# A nanobody against a Frankia BadM/Rrf2 regulator

The target is a BadM/Rrf2 family transcriptional regulator from Frankia.

Target sequence: MHLTQSTDLALRALMLTATREDRLTVRDLSKALDVPLTHMAKIVQRLQRLDLVVTVRGRTGGVLLAPGATQVTVGHIVRALEGTDEFVSCDGPPCPLRCACRLRPLLRRAQENFLVTLDEVTLAELTDEPAGELLRSLAPPVR

Starting nanobody, numbered sequentially like the target: DVQLVESGGGLVQPGGSLRLSCAASESISSNNLMAWYRQGPGEQRELVAVIFSLDFTVYADSVKGRFTISRDNAKNMVYLLMSNLRPEDTAVYYCNRNDREPWGQGTQVTVSS

Backbone model:
Amino acid sequence: MHLTQSTDLALRALMLTATREDRLTVRDLSKALDVPLTHMAKIVQRLQRLDLVVTVRGRTGGVLLAPGATQVTVGHIVRALEGTDEFVSCDGPPCPLRCACRLRPLLRRAQENFLVTLDEVTLAELTDEPAGELLRSLAPPVR
Amino acid sequence: DVQLVESGGGLVQPGGSLRLSCAASESISSNNLMAWYRQGPGEQRELVAVIFSLDFTVYADSVKGRFTISRDNAKNMVYLLMSNLRPEDTAVYYCNRNDREPWGQGTQVTVSS
């Protein structure tokens, strides 16, 4: 199973933001994660639409986690970013097995087990030491 | 801007229950973050509960297991059900949309023997 690049980058951006009390700019995140500024801006906009971050405009602006976001589970974040649709669709282009397929129920169960496993971990727990120290080293010093 | 009006506070004995209500002036959707905050005498305003997209909820450690945030989009209402109340829960309670201004007047909850 493979998370989209967008979801992977979104999780990394959330982890970086979670290690800070101050604001990080979109440019700071772009540099820390080594992705183009325009791509990071789209990621941040998506996170904002999902109520996971708050952005502040202006000279001292930046990105902050939404209230309580550090206690959101990784499974919730992945569901919000990927949606709740099946990872594998049998309803698209012709599949000769369709509703009789033993593979579809197995893959659906595997997908749910994957998400349930991610439900056991909060964003805050992803940033526990030693990961927290490494994450802070990727972004510019506070202020 | 959506205006939010808090109500349902009052005087209650320790161990009692209250349900706070937050009325929105406009429709709220399940995608809008809604939160309850409280501010005790001489204290900073603190986050109590948040309801996120897909109705995922988060609570401050001090209220977990006792408080429940919920919403009713058809009525444009957000609720905070408080049970097993303690004197340290005494505060003015505010609801907010995870933005900075404006704050409502709040509703006073007093837990006293």

All structures and effects of sequence changes described here are computed predictions, not measurements.

## The aromatic face of CDR2

The binder's Asn31 grazes target Asp51, and its Phe52 packs against target Gly68 and Val72. Is the p.Asn31Lys/p.Phe52Met variant a stronger binder? No, it is predicted to be weaker. It has no reliable pose, so its contacts are unknown and neither swap can be singled out.

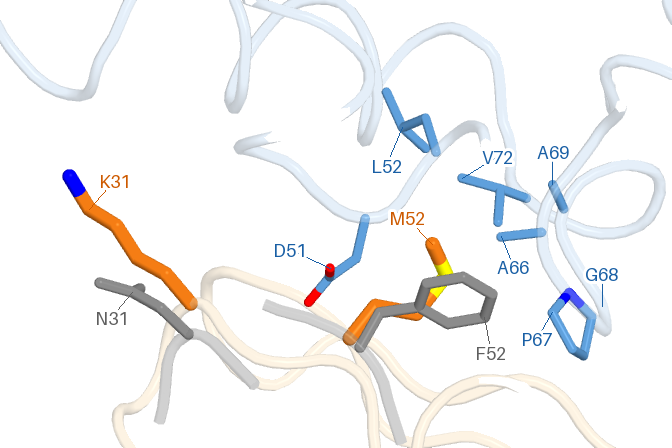
The p.Asn31Lys/p.Phe52Met swaps near target Asp51, Gly68 and Val72, with old side chains gray, new ones orange and target residues blue. Dashes in these pictures mark polar contacts in a single prediction; only those that persist from model to model count as bonds in the text.

Near Phe52, the binder's Phe56 rests on target Val72, Thr73 and His76. What's the verdict on p.Phe52Ile/p.Phe56Leu? Unfavourable, with weaker predicted binding. The placement is uncertain, but both new residues are hydrophobic, so greasiness alone may not replace two flat rings.

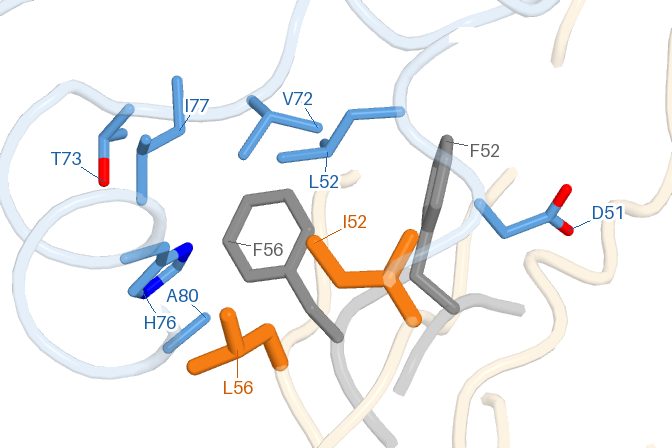
The p.Phe52Ile/p.Phe56Leu swaps beside target Val72, Thr73 and His76.

Would p.Phe52Ser/p.Phe56Tyr, changing the same rings around target Val72, bind better or worse than the best design so far? Worse, the prediction says, and without a settled pose. Serine gives up most of the packing surface at 52, a plausible cost, though this trial cannot separate the swaps.

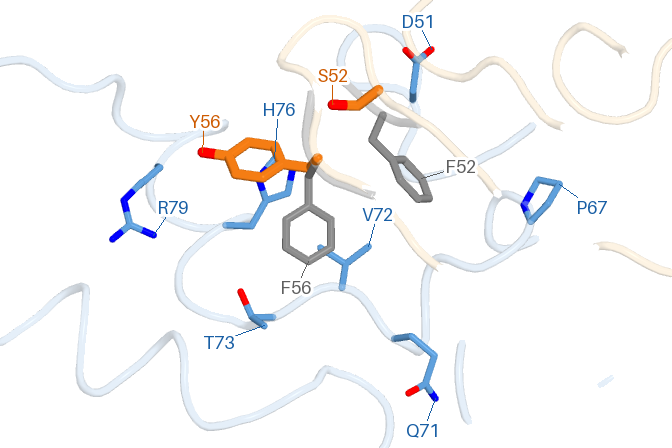
The p.Phe52Ser/p.Phe56Tyr swaps laid onto the earlier design's pose, near target Val72, Thr73 and His76.

The binder's Leu33, in CDR1, packs against target Asp51 and hydrogen-bonds to it through the backbone. Suppose p.Leu33Ile/p.Phe52Tyr were introduced, also altering the ring on target Gly68 and Val72. What would happen to binding? It would be expected to weaken. No dependable pose shows whether isoleucine's branching or tyrosine's hydroxyl is the obstacle.

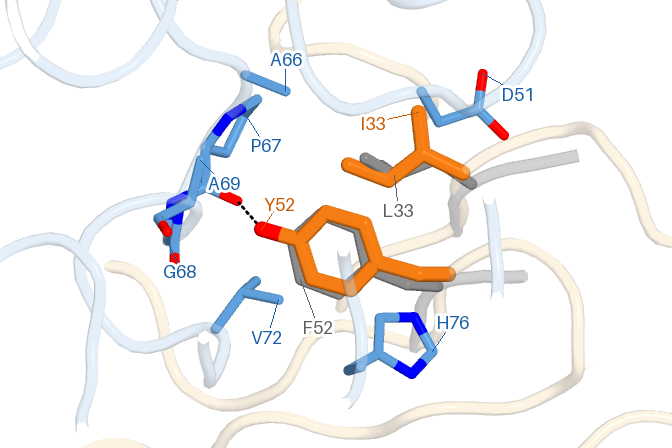
The p.Leu33Ile/p.Phe52Tyr swaps near target Asp51, Gly68 and Val72.

## The edges and centre of CDR2

The binder's Leu54 only brushes target His76. Is p.Leu54Ile a stronger binder? No, it is modelled as weaker, with an unresolved placement. So light a contact does not explain the loss; branching nearer the backbone may disturb the loop.

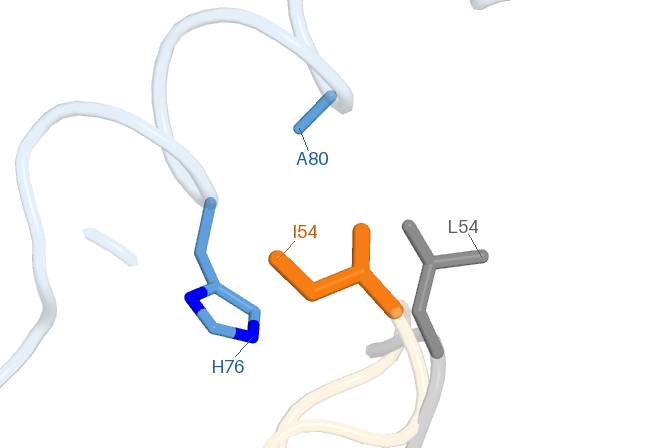
The p.Leu54Ile swap beside target His76 and Ala80.

What's the verdict on p.Val50Asp, where the binder's valine just reaches target Pro67? Unfavourable: computed binding weakens, and no convincing pose emerges. A charge beside a nonpolar proline ring would probably lose water without finding a partner.

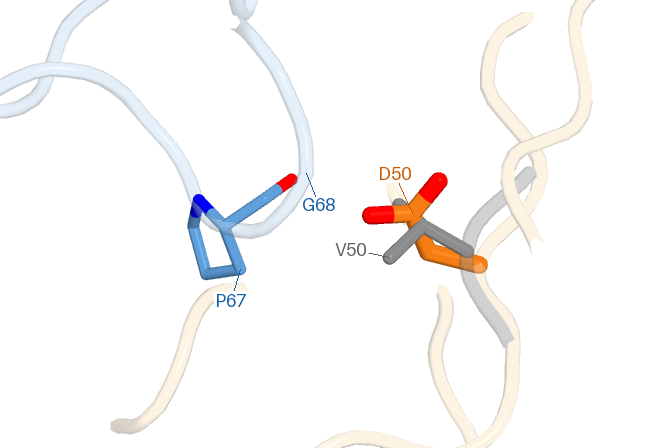
The p.Val50Asp swap laid onto the earlier design's pose, by target Pro67 and Gly68.

Would p.Phe52Met/p.Leu54Gln, replacing the ring on target Gly68 and Val72 and the leucine near target His76, bind better or worse? Worse than the best design so far, by prediction. Its contacts cannot be trusted. Both Met52 variants lose ground, but each carries a second swap that could be responsible.

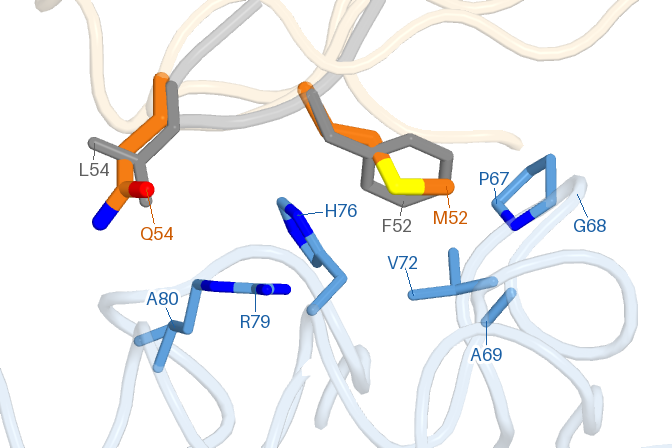
The p.Phe52Met/p.Leu54Gln swaps near target Gly68, Val72 and His76.

Suppose p.Phe52Leu/p.Phe56Asn replaced both rings around target Val72. What would happen? Predicted binding would weaken. The model cannot place this variant firmly; a smaller aliphatic group and a polar amide may cover the patch poorly.

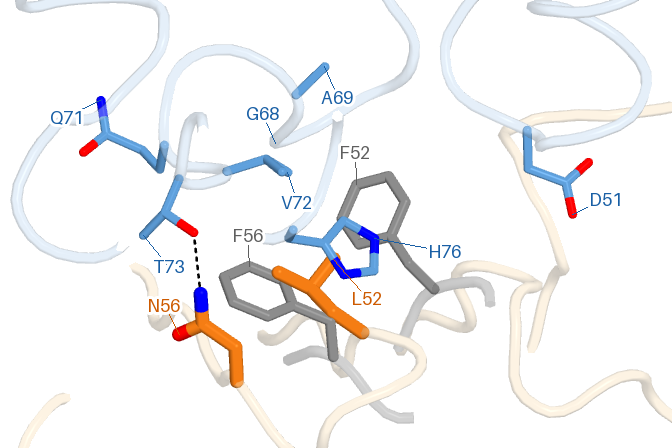
The p.Phe52Leu/p.Phe56Asn swaps near target Gly68, Val72 and His76.

Is p.Phe52Trp, which enlarges the ring facing target Gly68 and Val72, a stronger binder? No, it is predicted to bind about as well. A large aromatic may be tolerated here, although the pose is doubtful. The starting sequence remains the best design so far.

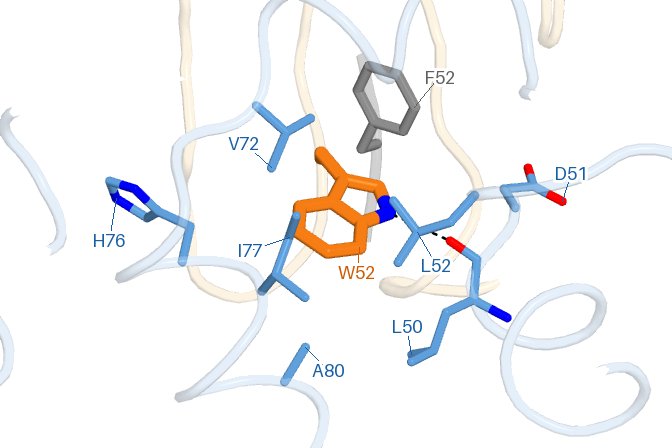
The p.Phe52Trp swap near target Leu52, Val72 and His76.

The binder's Val58 packs against target Gln71, and its Leu33 against target Asp51. What's the verdict on p.Leu33Ile/p.Val58Gly? Unfavourable, with weaker modelled binding and no secure pose. Glycine removes a side chain and loosens the backbone, but Ile33, present in an earlier losing pair, could also contribute.

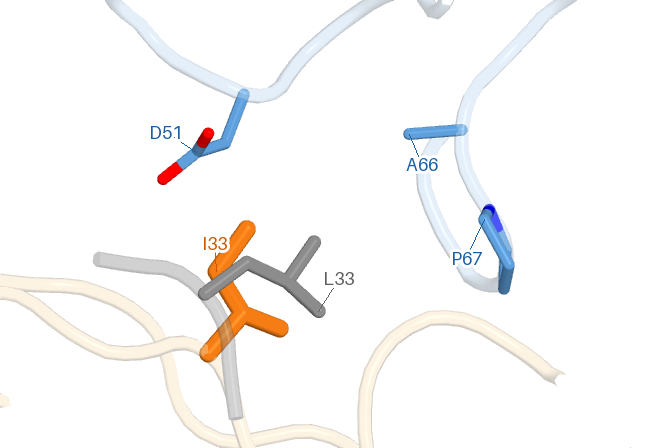
The p.Leu33Ile swap near target Asp51, Ala66 and Pro67.

Would p.Phe52Val alone, at the contact with target Gly68 and Val72, bind better or worse than the best design so far? The prediction is worse, again with uncertain placement. Since valine loses where tryptophan holds level, this site seems to need a broad side chain, perhaps to lie across the surface that the target's glycine leaves open.

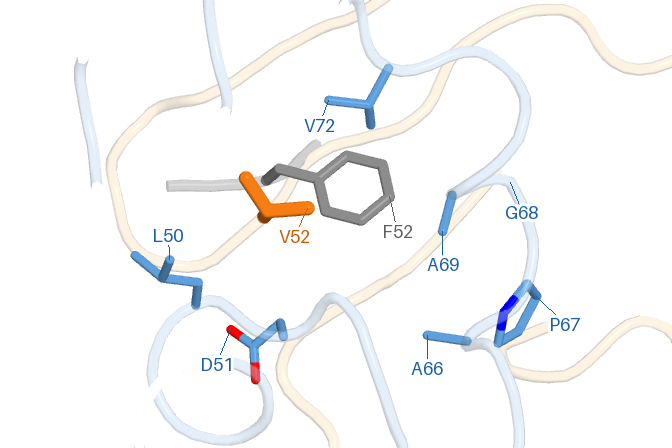
The p.Phe52Val swap near target Gly68, Ala69 and Val72.

## CDR3 and the neighbouring loops

The binder's Asn98, in CDR3, skims target Val54, Ala66 and Pro67, while its Phe56 lies on target Val72, Thr73 and His76. Suppose p.Phe56Tyr/p.Asn98Met were introduced. What would happen? Binding is predicted to improve, and both swaps carry forward. Tyr56 keeps the same packing partners, and Met98 packs against target Asp51 and Val54. Methionine's longer, nonpolar chain may fill space that asparagine leaves empty, though this trial alone cannot divide the credit.

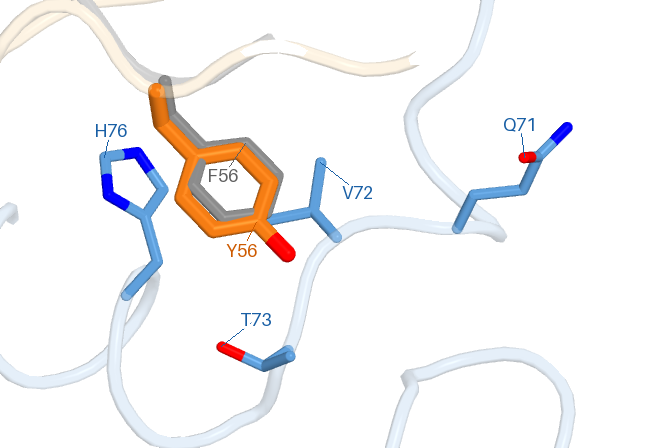
The p.Phe56Tyr swap beside target Gln71, Val72, Thr73 and His76.

The binder's Asn32 makes glancing contact with target Asp51, which Leu33 holds by packing and a backbone hydrogen bond. Is p.Asn32His/p.Leu33Val a stronger binder? Yes, it is predicted to be stronger, and it becomes the best design so far. His32 remains peripheral, and Val33 keeps leucine's interactions. Elsewhere, binder Val50 now packs on target Pro67, and binder Met98 trades target Val54 for target Val53 and Ala66. A shorter residue at 33 may let the binder settle differently, but histidine could share the credit.

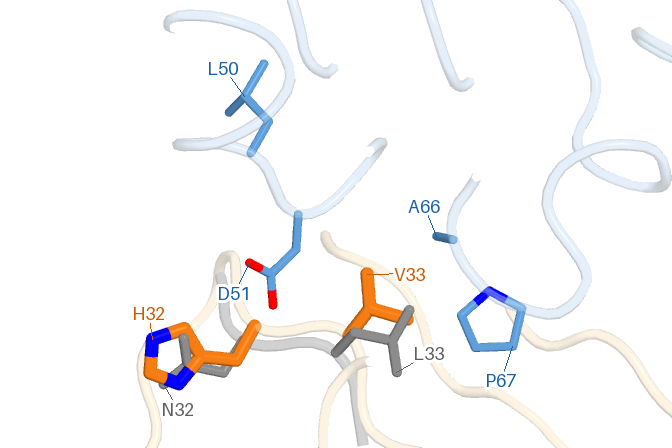
The p.Asn32His/p.Leu33Val swaps near target Leu50 and Asp51.

What's the verdict on p.Tyr56Phe, removing the hydroxyl from the ring on target Val72, Thr73 and His76? Neutral: predicted binding is essentially unchanged, and Tyr56 stays. Phenylalanine keeps those partners. Binder Phe52 gains target Leu52, while binder Val50 loses target Pro67 and binder Ser53 loses its backbone hydrogen bond to target His76. The hydroxyl seems dispensable, which points to Met98 as the likelier source of their joint gain.

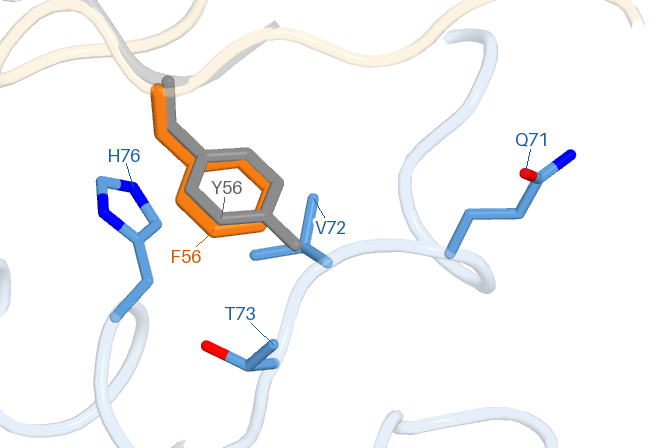
The p.Tyr56Phe swap beside target Val72, Thr73 and His76.

## Around the target's Asp51 and His76

The binder's Val33 packs on target Asp51 and bonds to it through the backbone; its Ser53 hydrogen-bonds to target His76 through backbone and side chain. Would p.Val33Gly/p.Ser53Leu bind better or worse than the best design so far? Far worse, according to the prediction. Both backbone bonds survive, but Gly33 loses the packing and Leu53 the side-chain bond. Binder Val50, Phe52 and Met98 also lose contact with target Pro67, Ala69 and Val53, respectively. Glycine's flexibility, leucine's bulk in place of a small polar group, or both could be the cause.

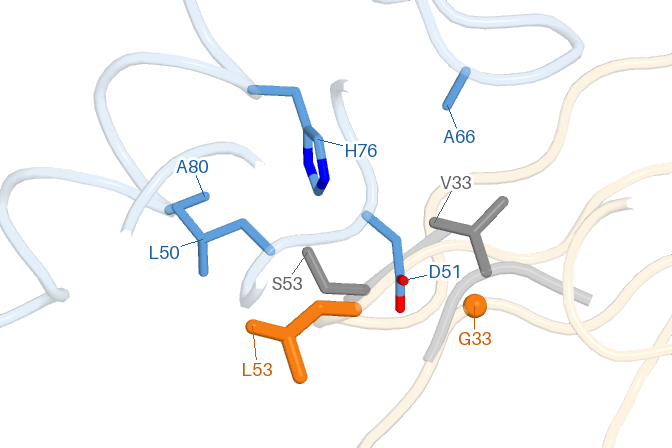
The p.Val33Gly/p.Ser53Leu swaps near target Asp51 and His76.

Suppose p.Val33Ala were introduced alone, trimming the side chain against target Asp51. What would happen? Computed binding would improve, and the swap is kept. Ala33 retains both the packing and the backbone bond. Binder Arg100 gains a salt bridge with target Asp51, binder Phe52 reaches target Leu52, and binder Met98 packs on target Pro67. In exchange, binder Val50 leaves target Pro67, Phe52 leaves target Ala69, and binder Ser53 loses its backbone bond to target His76. A methyl group probably preserves contact while leaving room for CDR3 to approach the aspartate.

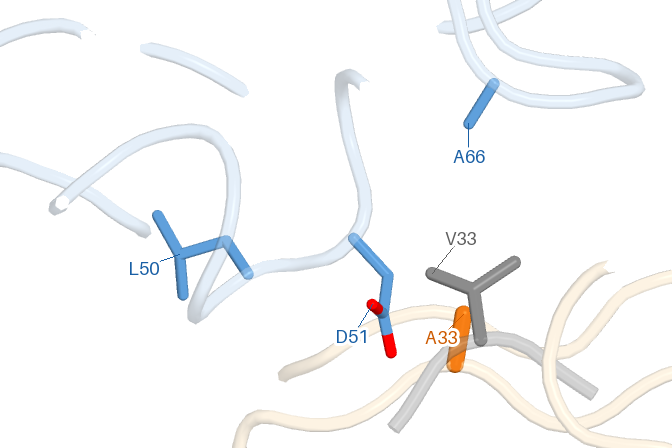
The p.Val33Ala swap near target Leu50, Asp51 and Ala66.

## The whole interface

The best design overall carries p.Asn32His/p.Leu33Ala/p.Phe56Tyr/p.Asn98Met. It is predicted to bind far better than the start, and its interface is modelled with confidence.

Final sequence: DVQLVESGGGLVQPGGSLRLSCAASESISSNHAMAWYRQGPGEQRELVAVIFSLDYTVYADSVKGRFTISRDNAKNMVYLLMSNLRPEDTAVYYCNRMDREPWGQGTQVTVSS

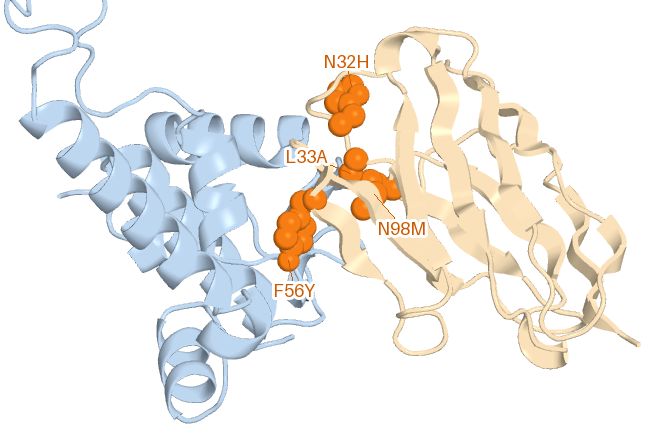
The final complex, with the target pale blue, the binder pale orange and side chains that differ from the start as orange spheres.

Around target Asp51, the predictions favor a small side chain at binder position 33, with alanine the best tried, and a long nonpolar one at 98, where methionine packs on target Asp51, Ala66 and Pro67. Binder Arg97 and Arg100 form salt bridges with the aspartate, though neither was varied.

Around target Val72, they favor broad aromatic rings. Binder Phe52 covers target Leu52, Gly68 and Val72. Binder Tyr56 covers target Val72, Thr73 and His76 and hydrogen-bonds to the backbone of target Gln71, although phenylalanine did about as well. At the rim, binder Asn31 packs on target Leu50, Leu47 on target Pro67, Leu54 on target His76 and Arg79, and Val58 on target Gln71.

The clearest swaps to avoid in the binder, each tested alone on the starting design, are valine at 52, aspartate at 50 and isoleucine at 54. With less certainty, because the swaps came in pairs, the predictions also disfavor losing the ring at 56, glycine at 33 or 58, isoleucine at 33, and leucine in place of Ser53.